The surface this antibody Fv covered on its target, a DUF4136 domain-containing protein from Thalassobacter, was a helix face bearing both acidic and basic side chains, with neighboring strands and loops. All structures and binding effects described here were inferred by computation, and none was observed in an experiment.

Target sequence: MGVFRKTLTILAVLFVSACASEDPLIYQQPDMGSFQMKWNIVVADNARLVPPSRSATPAEWQDVLGAEIDRRFSGYAGGRDFHIAVNVDGYALAPPGIPVLLAPKSILVLSANVWDDAEARKLHAEPERITVFEGANATTIIGSGFTKTKEEQMRALSRNAARAIQNWILTNPEWLALPPLPAAQTSEVEAQLE

Starting antibody: VH: QVQLKESGPGLVAPSQSLSITCTVSGFSLTRYNMNWIRQPPGKGLEWLGMILRLGTVDYNSALKSRLSITKDNSKSQVFLKMNSLQTDDTARYYCARWGAGGNSKQKESYWGQGTLVTVSA VL: DIQMTQTTSSLSASLGDRVTISCRASHDEDDSLNWYQQKPDGTLKLLIYYASKLASGVPSRFSGSGSGTDYSLTISNLEQEDVATYFCQQDDDGIYTFGGGTKLEIK

In silico complex, binder last:
């Protein structure tokens, strides 16, 4: 009886700790080591629209998702250049006029790749497939399609996608530990590209 | 080392356009985001917009139709243009480099001294 | 857009006091709240980011707390150099909004 109760208490503490650390990166600006983003590239030419859905052009995805990736990563100046390349594989943008009980969630599916500029190589063998939804709470499920514009839906999905890309990169700390480039070498590369 | 300096017209007539240049030194505009903020005399701070290092621009939604933020990385200059000026646009205009994430150096703020712009007939 | 309210526009306190300045957001946010100090000469300085994290070079007598819609800046052991106006600022997906400011004076 006493051993069982003590074991249960320990397990309860461990569960609470695990839940508390479930999404630590959402509310923090994590250290990304030597990382800095030189280019972000969004390709959406073959994106599959999953009905029922509002329609978005490849250019619209490039603009909105590209801006959110820029917004997420442009504050990092770690000294080593990386590229983030993203292919939009598919999406659904919940349309207005669908009954709340049957309203589909907005979804974005993408494939992400990270390149090391100095070595001109991809840092991983397979693209990382990322699936995101528009919101993280129950209020966005009810009536979301009736109250949000296409642009608001795309921004919400793209913000969540940029966050998920960051979380993925952080699970590969060896990429972030690559040495920064010397300042003179970095200046020469920037001058050549300009 | 890090320096920011705003240069503007001083006095502008109503209905005209404002152009302010922020010239920076000690860092590259290809590596940092830049912000514009204004403060009317005796009043609080109002954020106007931010140009990200890769060129994305975010604007204050109430002022977006009148604002344009651009930059020239090779000249180390950031530009603010505001159209259709009225007397309540009289303010000290600041450029700033803010840090809200990433490496520890990104958690600093550097502000210019600001330039006063008076909108008066 | 988020509105930031600092209901106390001015505050007087004595050297050595503990002072708390409040800020309320119109919407619940993910602790993306910053605090700025503006000295009487107009100089601006970041004090606190992400509601509670101390910016570089800021004395430890400054602290931030709060979450959701209610935030506060606390100055323990008030010093003469702390005479300033204090602004909260929310970062809502790259859109920034300042509170109206709280002017702190020492008697």
């Amino acid at each position: 009886m006493g051993v069982f109760r003590k074991t249960l208490t320990i397990l309860a503490v461990l569960f609470v700790s695990a839940c508390a650390s479930e999404d630590p990166l959402i509310y923090q600006q994590p250290d990304m080591g030597s990382f800095q983003m030189k280019w972000n590239i969004v390709v959406a030419d073959n994106a599959r629209l999953v009905p029922p859905s509002r329609s978005a052009t490849p250019a619209e995805w490039q603009d909105v998702l590209g801006a959110e990736i820029d917004r997420r990563f442009s504050g990092y100046a770690g000294g080593r250049d990386f590229h983030i390349a993203v292919n939009v594989d598919g999406y659904a943008l919940a349309p207005p006029g669908i009954p709340v009980l049957l309203a589909p969630k907005s979804i974005l599916v993408l494939s992400a790749n990270v390149w090391d500029d100095a070595e001109a190589r991809k840092l991983h063998a397979e693209p990382e497939r990322i699936t995101v939804f528009e919101g993280a709470n129950a209020t966005t499920i009810i009536g979301s399609g009736f109250t949000k514009t296409k642009e608001e839906q795309m921004r919400a999905l793209s913000r969540n996608a940029a966050r998920a890309i960051q979380n993925w990169i952080l699970t590969n700390p060896e990429w972030l530990a690559l040495p920064p480039l010397p300042a003179a070498q970095t200046s020469e590369v920037e001058a050549q590209l300009e | 080392q890090v320096q920011l300096k705003e240069s503007g017209p001083g006095l502008v007539a109503p209905s005209q356009s404002l152009s302010i240049t922020c010239t920076v030194s000690g860092f590259s505009l290809t590596r940092y985001n830049m912000n514009w903020i204004r403060q009317p005399p005796g009043k609080g701070l109002e954020w106007l917009g931010m140009i990200l290092r890769l060129g994305t621009v975010d604007y204050n939604s109430a002022l977006k139709s009148r604002l344009s933020i651009t930059k020239d990385n090779s000249k180390s200059q950031v530009f603010l243009k505001m159209n259709s000026l009225q007397t309540d646009d009289t303010a000290r205009y600041y450029c700033a480099r803010w840090g809200a994430g990433g490496n520890s150096k990104q958690k600093e703020s550097y502000w210019g001294q600001g330039t006063l712009v008076t909108v008066s007939a | 857009d988020i509105q930031m309210t600092q209901t106390t526009s001015s505050l007087s306190a004595s050297l050595g006091d503990r002072v708390t300045i409040s800020c309320r957001a119109s919407h619940d946010e993910d602790d993306s709240l910053n605090w700025y100090q503006q000295k009487p000469d107009g100089t601006l300085k970041l004090l606190i980011y992400y509601a509670s994290k101390l910016a570089s070079g800021v004395p430890s007598r400054f602290s931030g707390s709060g979450s959701g819609t209610d935030y506060s800046l606390t100055i323990s052991n008030l010093e003469q150099e702390d005479v300033a106006t204090y602004f909260c600022q929310q970062d809502d997906d790259g859109i920034y909004t300042f509170g109206g400011g709280t002017k702190l004076e020492i008697k």

Numbering runs sequentially along each chain. Antibody residues carry H: (heavy) or L: (light), and target residues have no prefix. The parent sequence means the best design at the time, from which each mutant was made.

At the start, CDR-H2 lay along the helix at Ala67, Asp70, Arg71 and Ser74. Salt bridges joined H:Asp58 to Arg71, H:Arg31 to Asp81 and L:Asp93 to Arg159.

The first change, H:L54W, replaced a CDR-H2 leucine that rested against Asp70. It was predicted to weaken binding severely, and the mutant could not be placed reliably on the target. The bulky indole may not have fitted beside the helix.

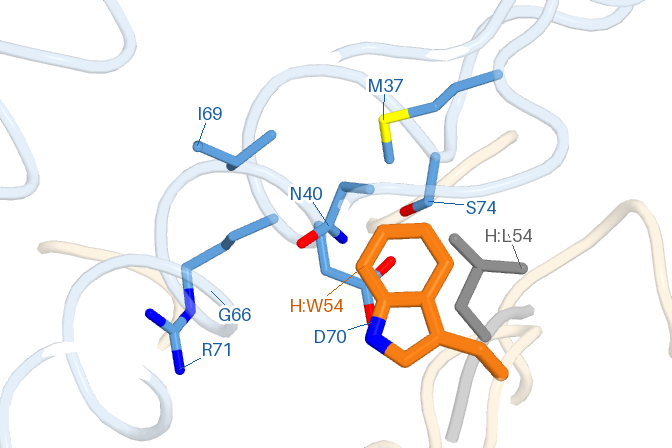
H:L54W overlaid on the parent pose near Met37, Asn40 and Asp70, with the old side chain gray, the new one orange and target residues blue. Dashes in these pictures mark polar contacts in a single prediction; only those that persist from model to model count as bonds in the text.

Nearby, H:Leu52 lay against Asp70 and Arg71. With H:L52Q, the antibody was far less likely to bind, by the model, and no dependable pose emerged. A flexible amide was probably a poor substitute for a hydrophobic surface covering the stems of those charged side chains.

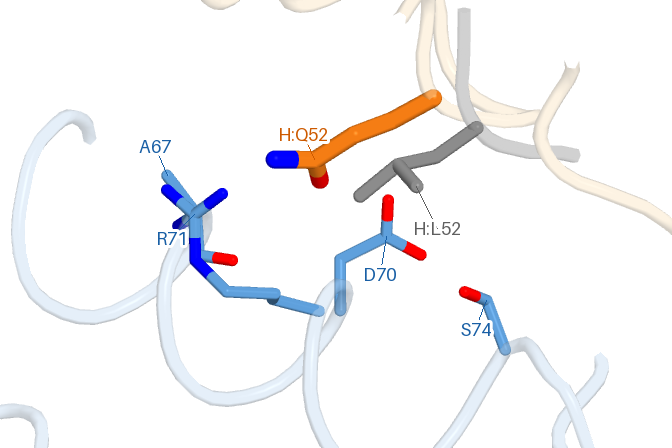
H:L52Q with Ala67, Asp70, Arg71 and Ser74.

In CDR-H3, H:G102R replaced a glycine that grazed Pro30, Asp31 and Tyr76. This mutant was predicted to bind more tightly and became the parent sequence. The antibody shifted on the target, but the arginine found no lasting partner, so its contacts did not explain the gain.

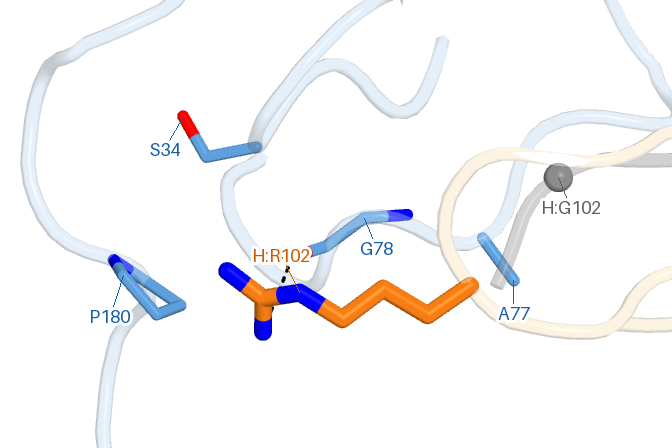
H:G102R in the mutant's pose, near Ser34, Ala77 and Gly78.

H:Leu54, now touching Lys38, Trp39 and Asp70, lost its side chain in H:L54G. The change was expected to reduce affinity sharply, and left no trustworthy pose. The leucine probably filled a space between strand and helix that glycine left empty.

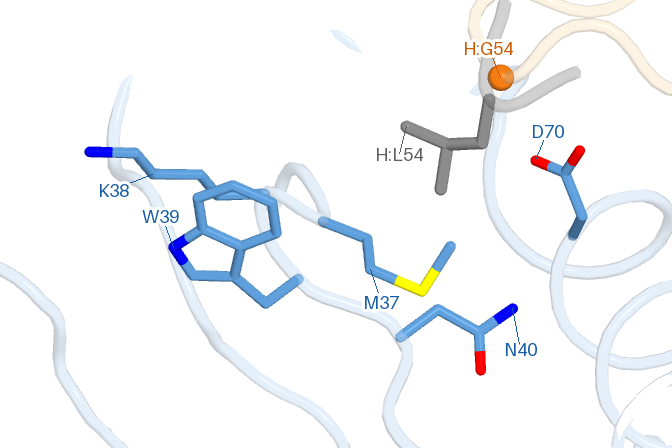
H:L54G with Met37, Lys38, Trp39, Asn40 and Asp70.

H:G101R altered a CDR-H3 glycine in slight contact with Gly75. Predicted affinity stayed about level, and the parent sequence was kept. In a shifted pose, the arginine brushed Ala77, H:Asn103 hydrogen-bonded to the backbones of Ala77 and Gly79, and H:Lys105 met Asp31. H:Thr56 stopped nestling against Asp70, which may have offset these additions.

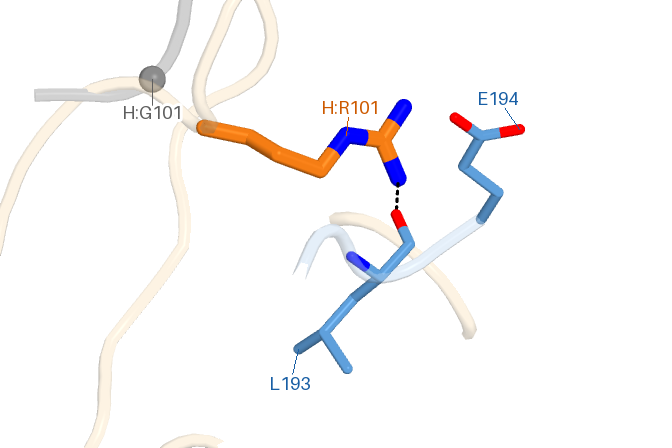
H:G101R with Leu193 and Glu194.

In CDR-L3, L:Asp92 had no consistent target contact. The L:D92Y mutant was expected to be a comparable binder and was set aside. The pose moved, and the ring only skimmed Ile26, Arg159 and Arg163, probably burying too little surface to matter.

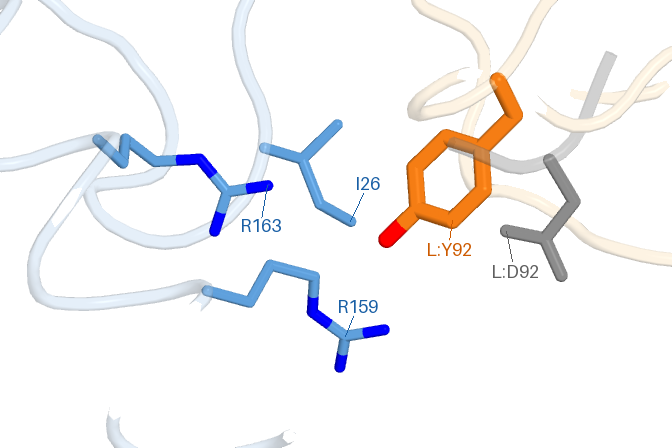
L:D92Y with Ile26, Arg159 and Arg163.

H:S104G removed a CDR-H3 side chain that just reached Gly75. The change was expected to enhance affinity and was carried forward. The glycine lightly touched Gln29 and Tyr76, while H:Arg31 gained contact with Thr186 and L:Asp30 left Tyr27. Glycine allows backbone angles that are difficult for serine, and may have let the loop settle more comfortably.

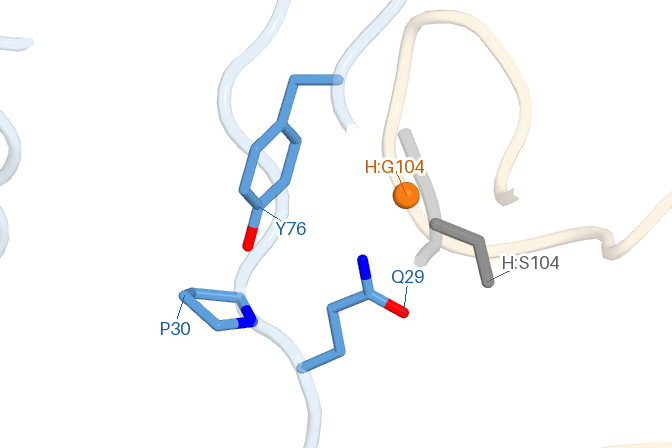
H:S104G with Gln29, Pro30 and Tyr76.

H:G101R was tried again on this new parent sequence, where the glycine grazed Ala77. This time it was predicted to weaken binding. The arginine lay against Gln29 and formed a backbone-to-backbone hydrogen bond with Gly75, but the pose shifted, separating H:Arg31 from Thr186 and loosening H:Arg53 against Met37. In both backgrounds, the new contacts seemed to come at the expense of existing ones.

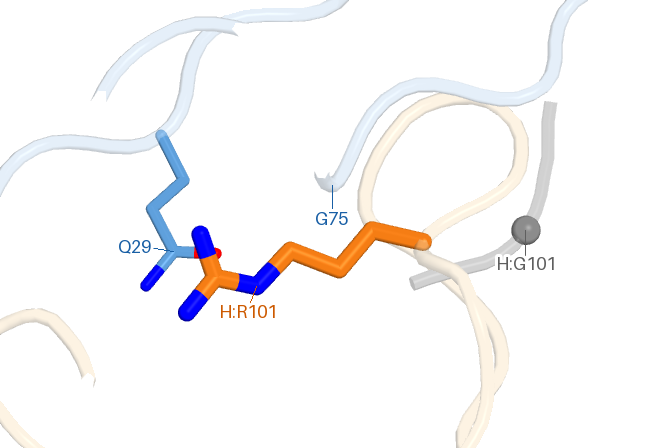
H:G101R with Gln29 and Gly75.

Back in CDR-H2, H:G55N added a side chain where glycine had marginal contact with Asp70. The mutant was about as likely to bind, by the model, and was not retained. Asparagine made the same faint contact, suggesting that its amide had nothing to engage.

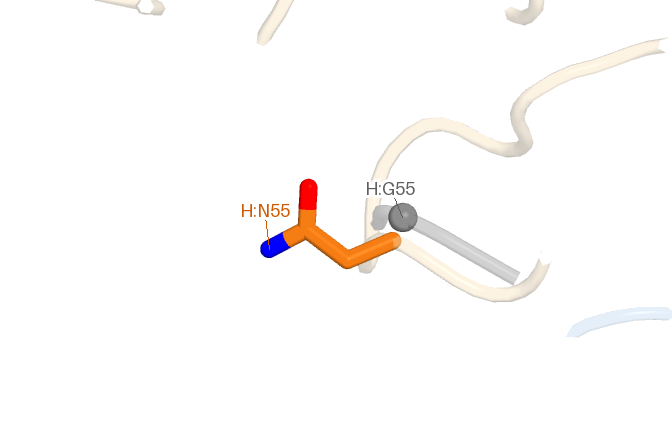
H:G55N, with no target residue close enough to be drawn.

L:D31N neutralized a CDR-L1 aspartate that had no regular partner on the target. Predicted binding was essentially unchanged, so the aspartate stayed. Asparagine found no partner either, and charge here apparently mattered little.

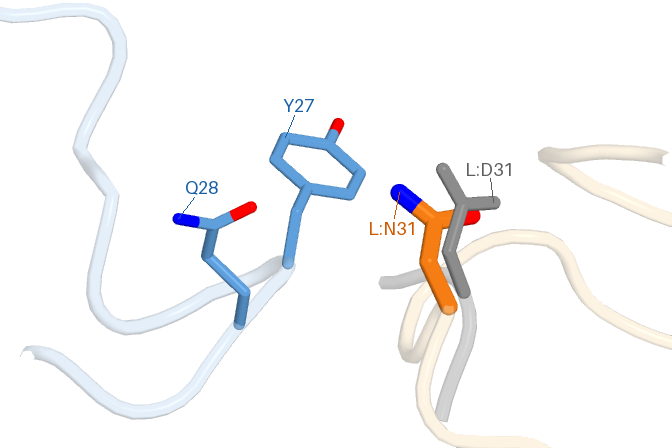
L:D31N with Tyr27 and Gln28.

H:L52Y put an aromatic ring in place of the leucine covering Asp70, Arg71 and Ser74. The mutant was expected to be a stronger binder and took over as the parent sequence. Tyrosine covered the same residues, but the pose adjusted: the backbones of H:Leu54 and H:Gly55 hydrogen-bonded to Asp70, and H:Tyr32 reached Ala77. A broad ring may have seated the loop better, supplying the nonpolar surface that glutamine lacked.

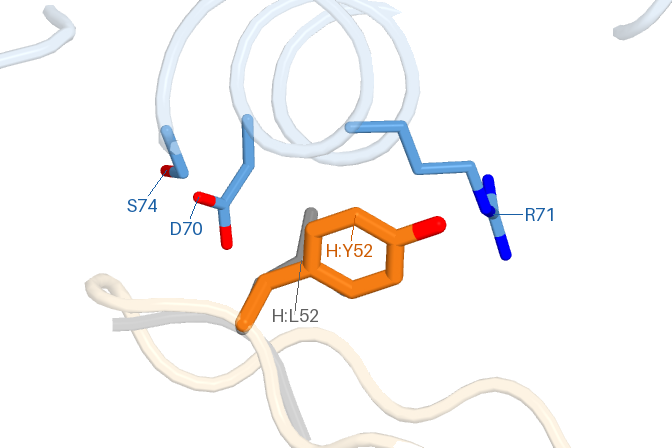
H:L52Y with Asp70, Arg71 and Ser74.

H:D58E lengthened the CDR-H2 aspartate that lay against Arg71 and formed a salt bridge with it. The mutant was predicted to bind much more weakly. The bridge survived, but the antibody moved. H:Arg102 met Gly33, while H:Arg31 lost Gln36, H:Tyr32 lost Ala77 and H:Asn33 lost Ser74. Accommodating one extra methylene may have pushed the rest of the interface out of position.

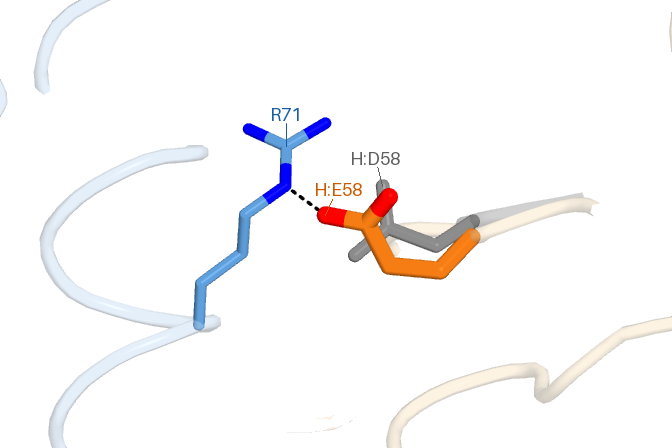
H:D58E with Arg71.

H:Arg53, also in CDR-H2, hydrogen-bonded to the Met37 backbone and leaned on Met37 and Ser74. H:R53K was predicted to strengthen binding and was adopted. Lysine kept the hydrogen bond and the Ser74 contact, though it no longer leaned on Met37. As the pose shifted, H:Arg102 met Gly33, H:Arg31 left Gln36 and H:Tyr32 left Ala77. H:D58E had produced those same rearrangements, so they could not alone explain the gain. The compact amino group may simply have fitted better than guanidinium.

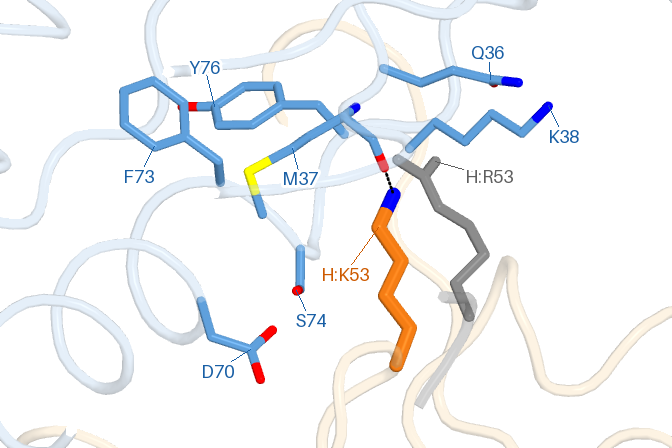
H:R53K with Met37, Asp70, Phe73 and Ser74.

H:L54G was revisited with the leucine now against Met37, Trp39, Asn40 and Asp70. It was again expected to reduce affinity, though less drastically. Glycine kept the backbone hydrogen bond to Asp70 but lost all the side-chain packing, supporting a space-filling role for leucine.

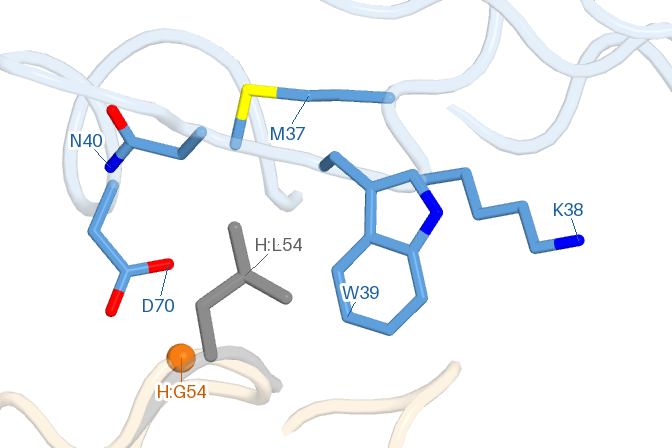
H:L54G with Met37, Trp39, Asn40 and Asp70.

In CDR-H1, H:R31G removed the arginine that formed a salt bridge with Asp81. The model rated the mutant about equally likely to bind, and the parent sequence stood. Glycine made no persistent contact, while L:Asp30 regained Tyr27. The bridge may have been worth little, as is common when water competes for both charges.

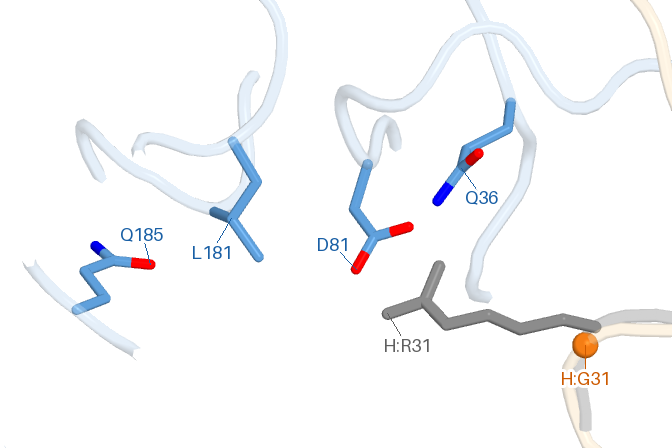
H:R31G with Gln36, Asp81 and Gln185.

L:Y50Q replaced a CDR-L2 tyrosine that by then only brushed Gln29. It was expected to leave affinity much the same and was not kept. Glutamine had no stable contact, so the ring had probably contributed little.

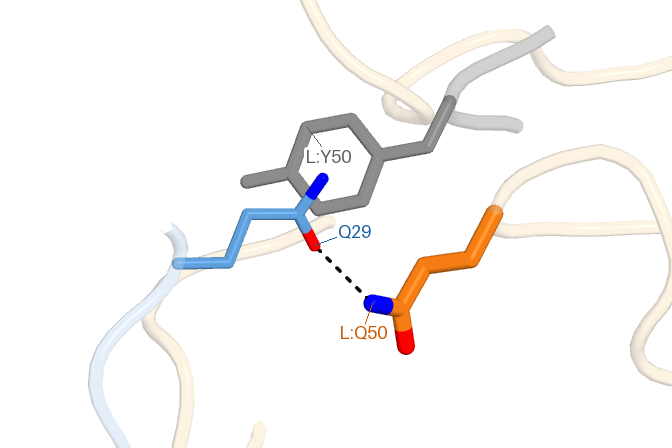
L:Y50Q with Gln29.

The best design combined H:G102R, H:S104G, H:L52Y and H:R53K. It was predicted to bind far more tightly than the starting antibody, with a confidently modelled interface.

Final antibody: VH: QVQLKESGPGLVAPSQSLSITCTVSGFSLTRYNMNWIRQPPGKGLEWLGMIYKLGTVDYNSALKSRLSITKDNSKSQVFLKMNSLQTDDTARYYCARWGAGRNGKQKESYWGQGTLVTVSA VL: DIQMTQTTSSLSASLGDRVTISCRASHDEDDSLNWYQQKPDGTLKLLIYYASKLASGVPSRFSGSGSGTDYSLTISNLEQEDVATYFCQQDDDGIYTFGGGTKLEIK

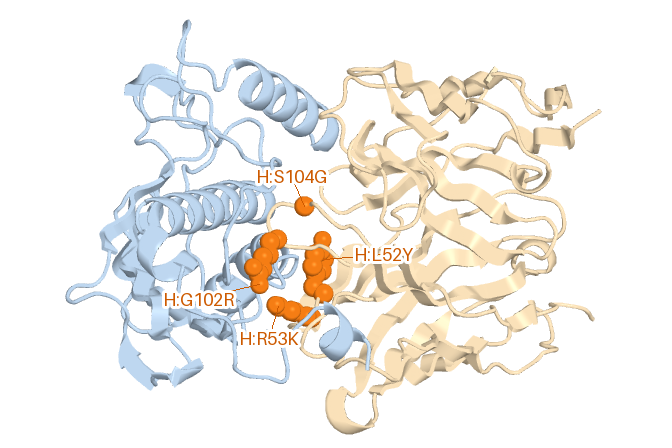
The final complex, with the target pale blue, the antibody pale orange and the changed side chains as orange spheres.

The predictions favored an interface carried by CDR-H2 on the helix from Ala67 to Ser74 and the adjacent strand. They preferred an aromatic ring, H:Tyr52, over Asp70, Arg71 and Ser74, a lysine, H:Lys53, bonding to the Met37 backbone, and a medium-sized hydrophobe, H:Leu54, against Met37, Trp39 and Asn40. Asp70 received hydrogen bonds from the loop backbone and the H:Thr56 hydroxyl, and Arg71 paired best with the short acid H:Asp58. In CDR-H3, H:Arg102 and H:Gly104 were favored, for less clear reasons.

The changes to avoid, by the model, were glutamine at H:52, tryptophan or glycine at H:54, and glutamate at H:58, while arginine at H:101 was neutral at best. The substitutions tried at H:31, H:55 and in the light chain made little predicted difference. Overall, the predictions favored side chains sized to fit around the helix, and extra contacts elsewhere were no guarantee of a gain.